A glutamate, negatively charged, sits beside a patch of alanines and leucines on our target. That target is 2-amino-4-hydroxy-6-hydroxymethyldihydropteridine diphosphokinase, a folate pathway enzyme, here from Frankiaceae, and our binder is a helical miniprotein of 73 residues.

The target sequence, which may be just one domain of the enzyme: MAADPMAADPMAEAAHAVLALGSNLGDRWALLRAAVRQLDELLGVRACSSVYETDPVGGPEQDDYLNAVVLTAPAPPRELLAAVRAVEERARRTRTLRWGPRTLDVDVIALGTLHSDDPEIIIPHPRAHLRAFVCVPWLDVDPEATLPDHGRVADLVARMASAGELAGLRRASGRLGPDPSGPDPSGPDPSGTARTSTSAGELGAGGASA

The starting binder: MDFRDMSLFDFLRFVNRRRRRFFASGNYSYEDFFRDFFSGEEGREFYRSFSRNPYSSLLSSSYYSYYRDYLER

Folding the sequences together gives this model.
Amino acid sequence: MAADPMAADPMAEAAHAVLALGSNLGDRWALLRAAVRQLDELLGVRACSSVYETDPVGGPEQDDYLNAVVLTAPAPPRELLAAVRAVEERARRTRTLRWGPRTLDVDVIALGTLHSDDPEIIIPHPRAHLRAFVCVPWLDVDPEATLPDHGRVADLVARMASAGELAGLRRASGRLGPDPSGPDPSGPDPSGTARTSTSAGELGAGGASA
Amino acid sequence: MDFRDMSLFDFLRFVNRRRRRFFASGNYSYEDFFRDFFSGEEGREFYRSFSRNPYSSLLSSSYYSYYRDYLER
Repeated sequence: MAADPMAADPMAEAAHAVLALGSNLGDRWALLRAAVRQLDELLGVRACSSVYETDPVGGPEQDDYLNAVVLTAPAPPRELLAAVRAVEERARRTRTLRWGPRTLDVDVIALGTLHSDDPEIIIPHPRAHLRAFVCVPWLDVDPEATLPDHGRVADLVARMASAGELAGLRRASGRLGPDPSGPDPSGPDPSGTARTSTSAGELGAGGASA
Repeated sequence: MDFRDMSLFDFLRFVNRRRRRFFASGNYSYEDFFRDFFSGEEGREFYRSFSRNPYSSLLSSSYYSYYRDYLER
């Protein structure tokens, strides 16, 4: 008796979910670090990329984004959506000013080879193949990454590099979470030890998060 | 436990903690987790009361379809 194809377990085919994080206002590092902790509580985080900054494009008032990619345990698309909404909602509730700007964007990029046509959560993300601020950090955590319908992420990044589309994208010096590949002798709180540059460092990052 | 009043974050954390423990015990699928979860009292209480939570429509098809696929065959 063959299983119903509509009843197949899509997470049985996925090793992890790929999520993109972006923040362009407020204490961007604090927002990203909190998001990683919350995603770990809700889904289970397996890896975090380096953080990347993007120079502004199109004018002086463009967003200064910090971007990263996180791999989590796989979950059904609607659970991924719920986790994203819960994390973004918490970022909105931690405002220190009554009307101050505060943003955190979390996008679901891919879930193995799964396709979702749900208009509230389209998987794979329809524009990820065009975004260096997604593809570059994704390669940090998965050098063999593939994006359904678009091939190897390494090839996408190579094409972007040849077209000059990586200009203004640079690796920032901080980290989002513990490095699972090795111990960190520099201490348990890197952001707490860099008191002169933690909140003001990494200037010039542009808004390229979607 | 009353899932009706639980915030979305706290509810997802509750489920994920059980899922992590379940997966740590072996190589189980997500589908096996929901079958095990719904066979216990916490899962049955979730099934009975979650429909009144404001977030139920967001999540119900994920949980109910896994439950239905195993128990109605």

The glutamate is the target's Glu79, and at the outset it forms a salt bridge with the binder's Arg19. The patch includes the target's Leu42, Ala82, Ala83 and Ala86, covered by the binder's first helix, with the second and fourth helices making contact alongside.

Every structure and binding effect we will see comes from computation, and none from the bench. Each candidate changes the binder and is compared with the reference, the best design up to that point.

## Candidate 1: position 30

We begin with leucine in place of Tyr30, which underperforms in silico. The tyrosine, on the second helix, rests against the target's Met11, Ala75 and Pro76. With leucine, the model cannot place the binder reliably, so we have no new contacts to inspect.

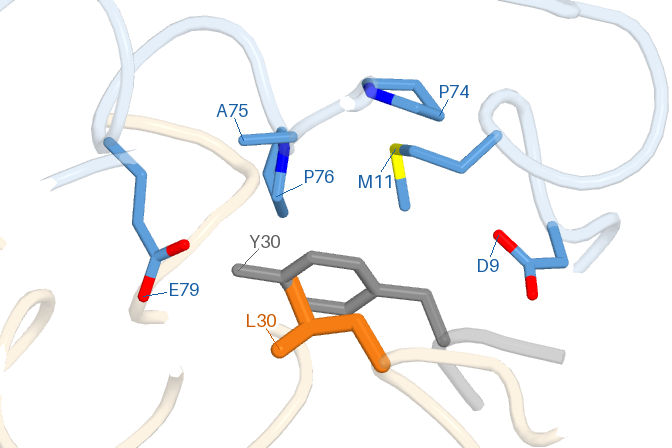
Leucine (orange) in place of Tyr30 (gray), laid onto the earlier pose, near the target's Met11, Ala75 and Pro76 (blue). The close-ups each come from a single predicted structure, whose polar contacts are dashed; the description keeps to bonds found in a majority of the models.

## Candidate 2: the ring at 30

Phenylalanine in place of Tyr30 is also less likely to bind, by the model, and again the placement is uncertain. Keeping the ring is not enough. The hydroxyl may matter in this starting design, so the tyrosine stays.

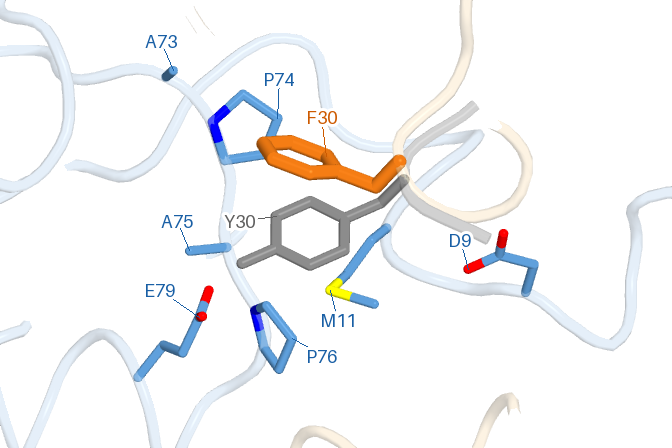
Phenylalanine in place of Tyr30, near the target's Met11, Ala75, Pro76 and Glu79.

## Candidate 3: position 69

Glutamate in place of Asp69 is predicted to be harmless, but brings no gain. This fourth-helix side chain grows longer and keeps its charge, and neither version holds on to the target. We leave the reference alone.

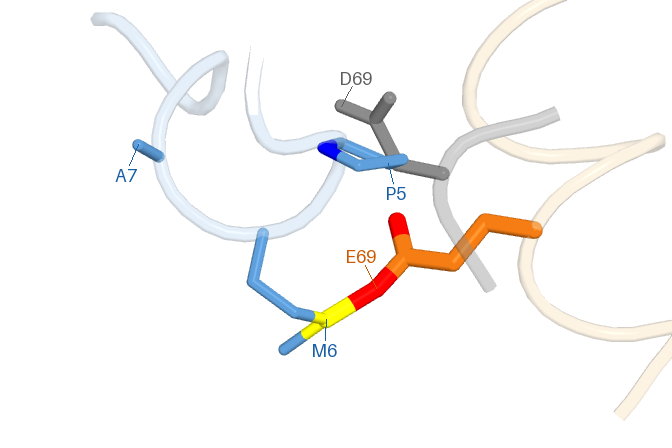
Glutamate in place of Asp69, with the target's Pro5, Met6 and Ala7.

## Candidate 4: position 65

Proline in place of Ser65 outperforms the reference in silico and is carried forward. Neither residue makes a lasting contact with the target. Proline restricts the backbone and might reshape the fourth helix, but that is a guess.

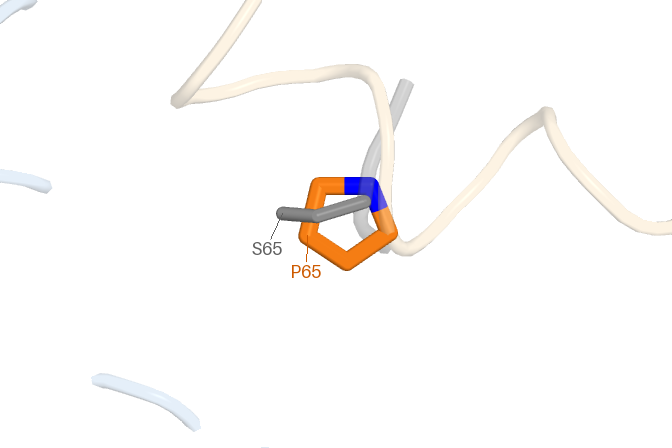
Proline in place of Ser65, with no target residue close enough to draw.

## Candidate 5: position 9

With tyrosine in place of Phe9, predicted binding is essentially unchanged. The phenylalanine, on the first helix, lies among the target's Gln38, Glu41, Leu42, Ala86 and Arg90. Tyrosine keeps those neighbours, with the Glu41 contact now a hydrogen bond. An exposed bond must compete with water, which may be why it earns little. We do not take it up here.

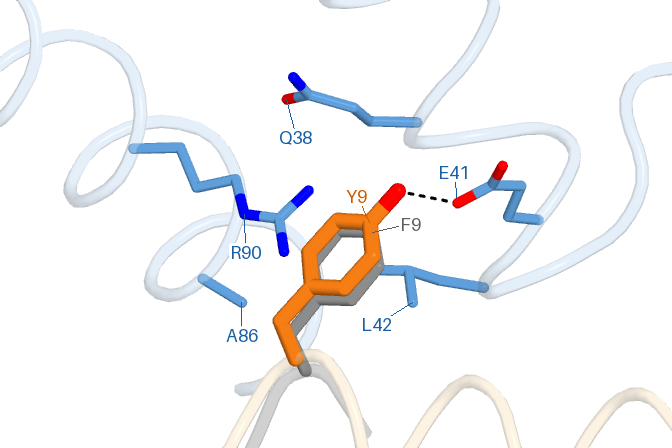
Tyrosine in place of Phe9, among the target's Gln38, Glu41, Leu42, Ala86 and Arg90.

## Candidate 6: position 15

Leucine in place of Val15 is expected to give a stronger binder, and becomes part of the reference. Valine has no regular partner on the target. Leucine just grazes the target's Glu79, and the binder's Leu12 now leans on that glutamate too. Leucine also suits a helix better than valine does, so either a snugger fit or a steadier first helix could be responsible.

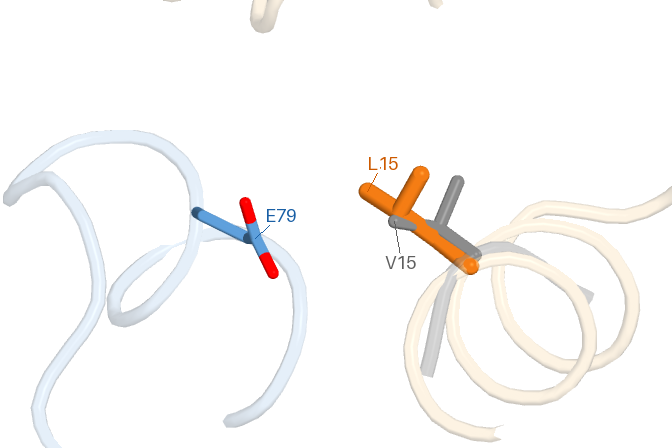
Leucine in place of Val15, beside the target's Glu79.

## Candidate 7: back to position 9

Tyrosine in place of Phe9, now with Leu15 present, performs level with the reference in silico. The hydrogen bond to the target's Glu41 returns, and the binder's Tyr30 gains contact with the target's Pro74. Neither appears to add much, and Phe9 stays.

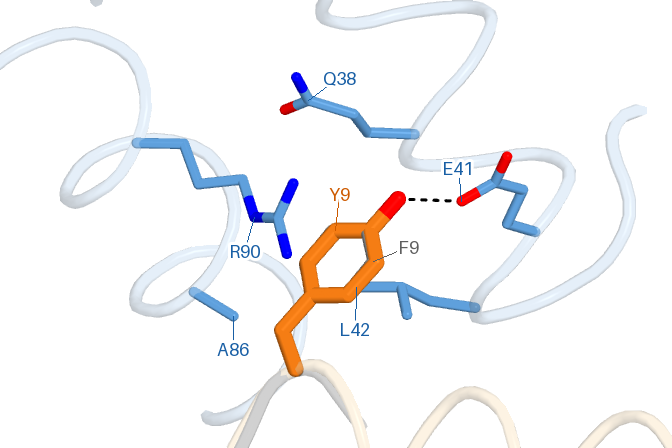
Tyrosine in place of Phe9, with the target's Glu41 and nearby Gln38, Leu42, Ala86 and Arg90.

## Candidate 8: positions 29 and 69

Next come aspartate in place of Ser29 and glutamate in place of Asp69, a pair predicted to be neutral. Neither position engages the target, before or after. The binder's Tyr30 trades a hydrogen bond to the target's Glu79 for one to the backbone of Pro74, apparently an even exchange. The pair is set aside.

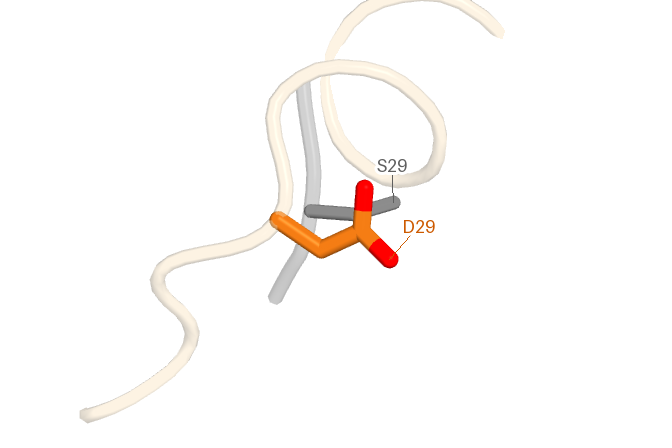
Aspartate in place of Ser29, with no target residue within drawing range.

## Candidate 9: positions 9 and 45

Tyrosine in place of Phe9, together with aspartate in place of Glu45, is more likely to bind, by the model. Both enter the reference. Tyr9 makes its familiar hydrogen bond to the target's Glu41, while position 45, on the third helix, stays clear of the target. The binder's Glu31 also comes near the target's Asp9, a meeting of like charges that would hardly help. Since tyrosine alone makes no difference, the gain may come from Asp45 or the combination, though the contacts do not show how.

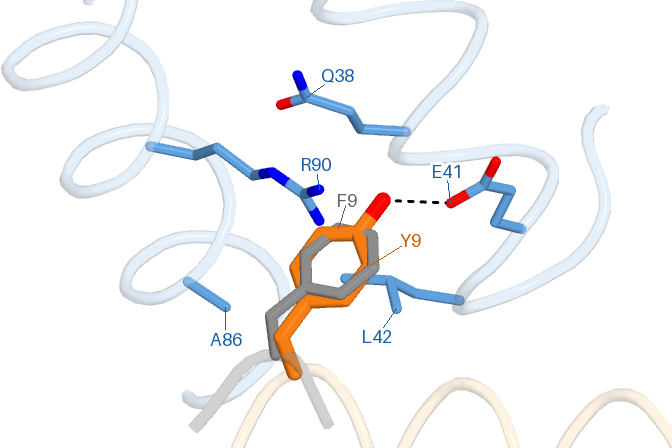
Tyrosine in place of Phe9, surrounded by the target's Gln38, Glu41, Leu42, Ala86 and Arg90.

## Candidate 10: position 8

Arginine in place of Leu8 is predicted to be very harmful. Both side chains lie against the target's Ala82 and Ala86, but alanine's methyl group offers nothing to a charge, and the target's Arg85 is close by. The binder's Leu58 also loses its backbone hydrogen bond to the target's Arg78. I infer that this spot needs a nonpolar partner, and we keep leucine.

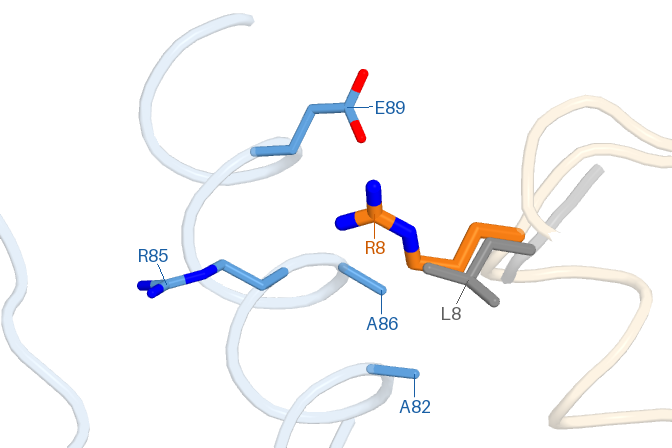
Arginine in place of Leu8, facing the target's Ala82, Arg85, Ala86 and Glu89.

## Candidate 11: positions 12 and 23

With aspartate in place of Leu12 and glutamate in place of Phe23, we expect a much weaker binder. Leu12 nestles among the target's Leu42, Glu79, Ala82 and Ala83, while Phe23 has no persistent contact. The model finds no dependable arrangement for this candidate. Burying an acid next to Glu79 is a plausible cause, but losing Phe23 could also disturb the binder's fold. Neither change is kept.

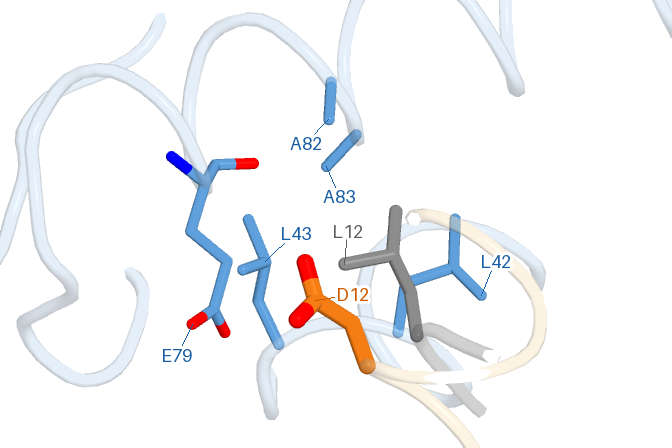
Aspartate in place of Leu12, laid onto the earlier pose, among the target's Leu42, Glu79, Ala82 and Ala83.

## Candidate 12: positions 20 and 58

Tyrosine in place of Arg20, with asparagine in place of Leu58, underperforms in silico and is dropped. Position 20 loses its light contact with the target's Asp40. Leu58 covers the target's Leu81 and Ala82 and bonds through its backbone to Arg78, whereas asparagine hydrogen-bonds to Glu89 instead. The binder moves, rearranging the contacts of its Leu12 and Asn16. Uncovering nonpolar surface may be the cost, although we cannot separate the two changes.

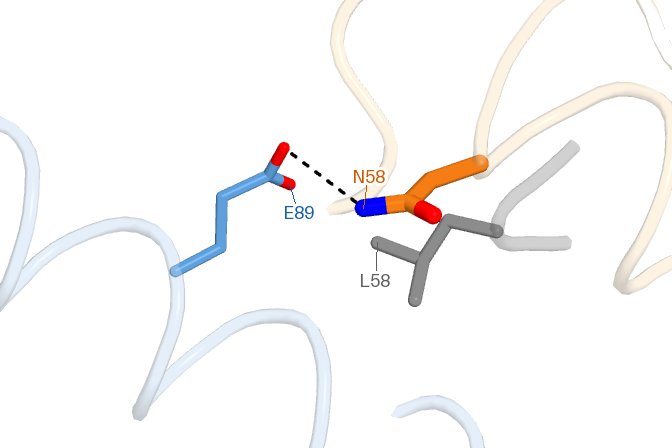
Asparagine in place of Leu58, with the old binder laid onto the new pose, near the target's Glu89.

## Candidate 13: positions 12 and 30

Glutamine in place of Leu12 and leucine in place of Tyr30 make binding far less likely, by the model, so the reference stands. Gln12 still meets the target's Leu42, Ala82 and Ala83, and adds hydrogen bonds to the backbone of Glu79 and Ala83. Leu30 keeps the target's Met11 and Pro74 and adds Ala75, while the binder's Tyr9 loses the target's Ala86. Those new bonds may not repay the cost of burying a polar amide, but either change could contribute.

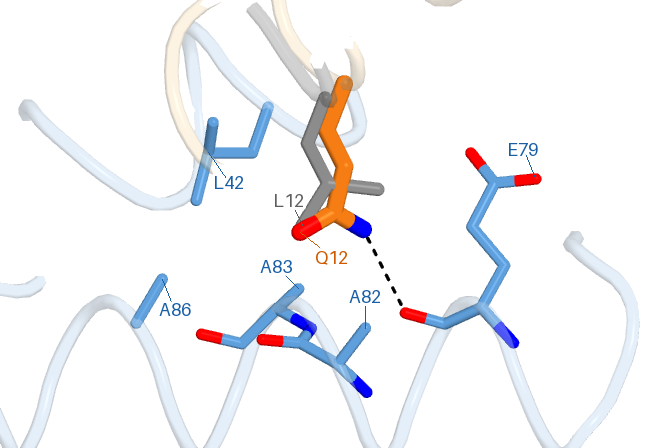
Glutamine in place of Leu12, against the target's Leu42, Glu79, Ala82 and Ala83.

## Candidate 14: positions 19 and 20

Alanine in place of Arg19 and glutamine in place of Arg20 are predicted to be severely harmful together. The salt bridge from Arg19 to the target's Glu79 disappears, as does Arg20's brush with Asp40. The binder settles differently, its Leu12 leaving the target's Glu79 and Ala83, and its Asn16 releasing the backbone of Asp40. Positive charge probably helps position the first helix between these acids, and both arginines stay.

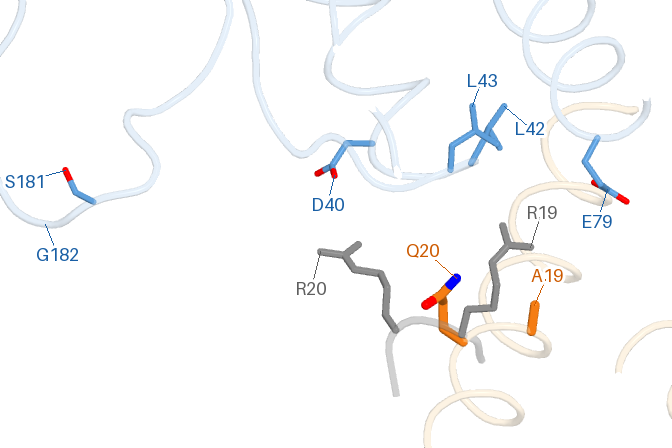
Alanine in place of Arg19 and glutamine in place of Arg20, near the target's Asp40 and Glu79.

## Candidate 15: positions 29 and 30

Aspartate in place of Ser29, with leucine in place of Tyr30, outperforms the reference in silico, and we adopt both. Position 29, in a loop, stays off the target. Position 30 keeps the target's Met11 and exchanges Pro74 for Ala75, nonpolar company that suits leucine. Yet the same leucine is predicted to harm the starting design, so its effect seems to depend on the rest of the binder. Asp29 might steady the start of the second helix, but neither change is tested alone on this reference.

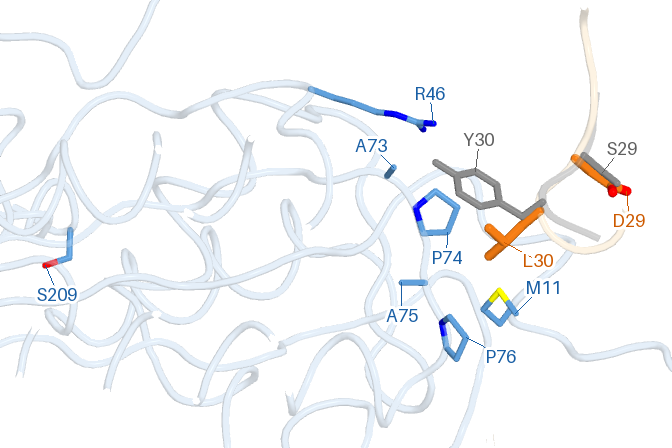
Leucine in place of Tyr30 and aspartate in place of Ser29, near the target's Met11, Pro74, Ala75 and Pro76.

## Candidate 16: position 13

Alanine in place of Arg13 is predicted to be harmless, without being helpful. In the starting design this arginine forms a salt bridge with the target's Glu41, but by now it only skims Glu41 and Leu42, as alanine does. Its charge appears dispensable, though the reference retains it.

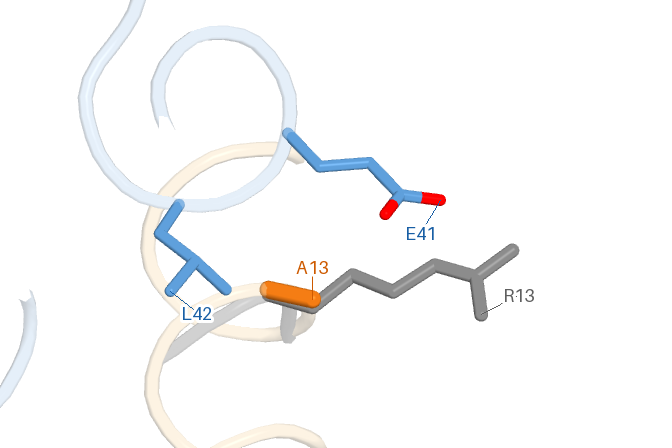
Alanine in place of Arg13, beside the target's Glu41 and Leu42.

## Candidate 17: positions 58 and 61

A far weaker binder is expected from isoleucine in place of Leu58 with threonine in place of Ser61. Ile58 keeps the target's Ala82 but loses Leu81 and the backbone hydrogen bond to Arg78. Position 61 only brushes that arginine either way. Both new side chains branch close to the backbone, which may distort the fourth helix or its fit. We keep neither.

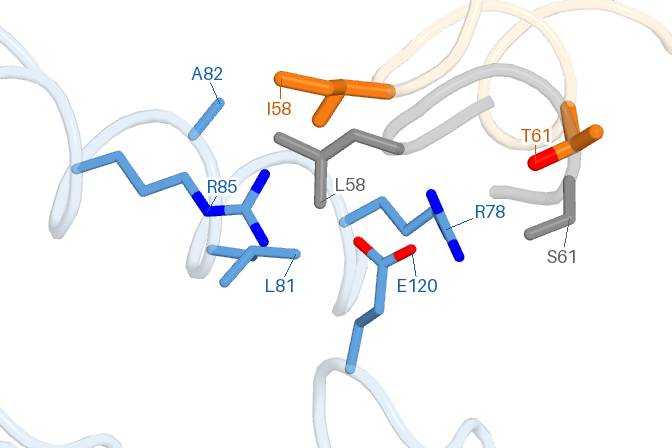
Isoleucine in place of Leu58 and threonine in place of Ser61, near the target's Arg78, Leu81 and Ala82.

## Candidate 18: position 72

Arginine in place of Glu72 is about as likely to bind as the reference, by the model. The charge reverses near the binder's tail, where neither side chain engages the target. The binder's Tyr28 picks up the target's Ala73 and Pro74, with no evident benefit, and the change is not retained.

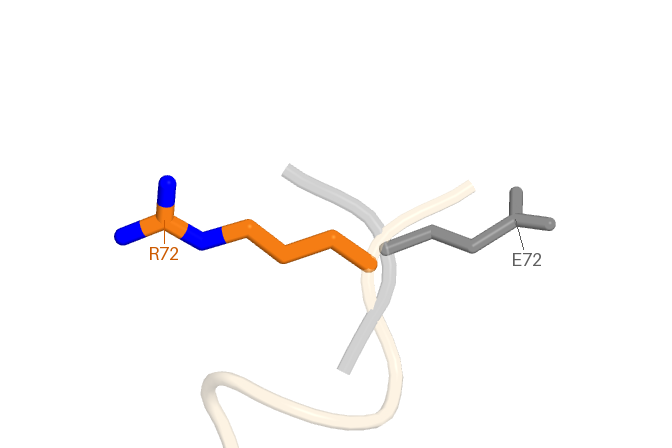
Arginine in place of Glu72, with no target residue near enough to show.

## What this target wants

The best design overall is candidate 15, which carries Tyr9, Leu15, Asp29, Leu30, Asp45 and Pro65. It far outperforms the starting binder in silico, and its interface is predicted with confidence.

Its sequence: MDFRDMSLYDFLRFLNRRRRRFFASGNYDLEDFFRDFFSGEEGRDFYRSFSRNPYSSLLSSSYYPYYRDYLER

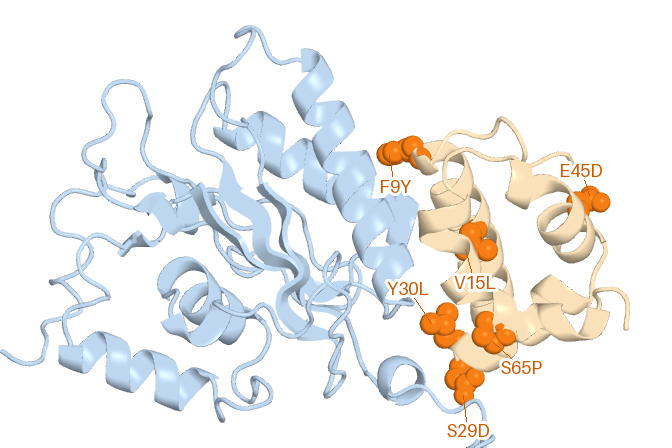
The final complex, with the target in pale blue, the binder in pale orange and the changed side chains as orange spheres.

The predictions favor a nonpolar centre, with the binder's Leu8, Leu12, Leu58 and Leu59 gathered around the target's Ala82 and its neighbours. An aromatic ring at binder position 9, tyrosine or phenylalanine, covers the target's Leu42 and Ala86. To one side, the binder's Leu30 meets the target's Met11 and Ala75, a choice favored only in the later design, and its Phe34 meets the target's Pro76.

Around that centre, the model favors matched polar partners. The binder's Arg19 and Tyr63 engage the target's Glu79, its Arg20 pairs with the target's Asp40, and its Asn16 bonds to the target's backbone at Asp40 and Glu41. The backbone of binder residues 57 and 58 holds the target's Arg78.

As for what to avoid, the predictions argue most directly against arginine at binder position 8. From paired changes, they also caution against polar side chains at 12, replacing Leu58, and removing Arg19 and Arg20 together. Extra hydrogen bonds alone bring no dependable predicted gain, so the model favors keeping the nonpolar patch covered and the flanking acids paired.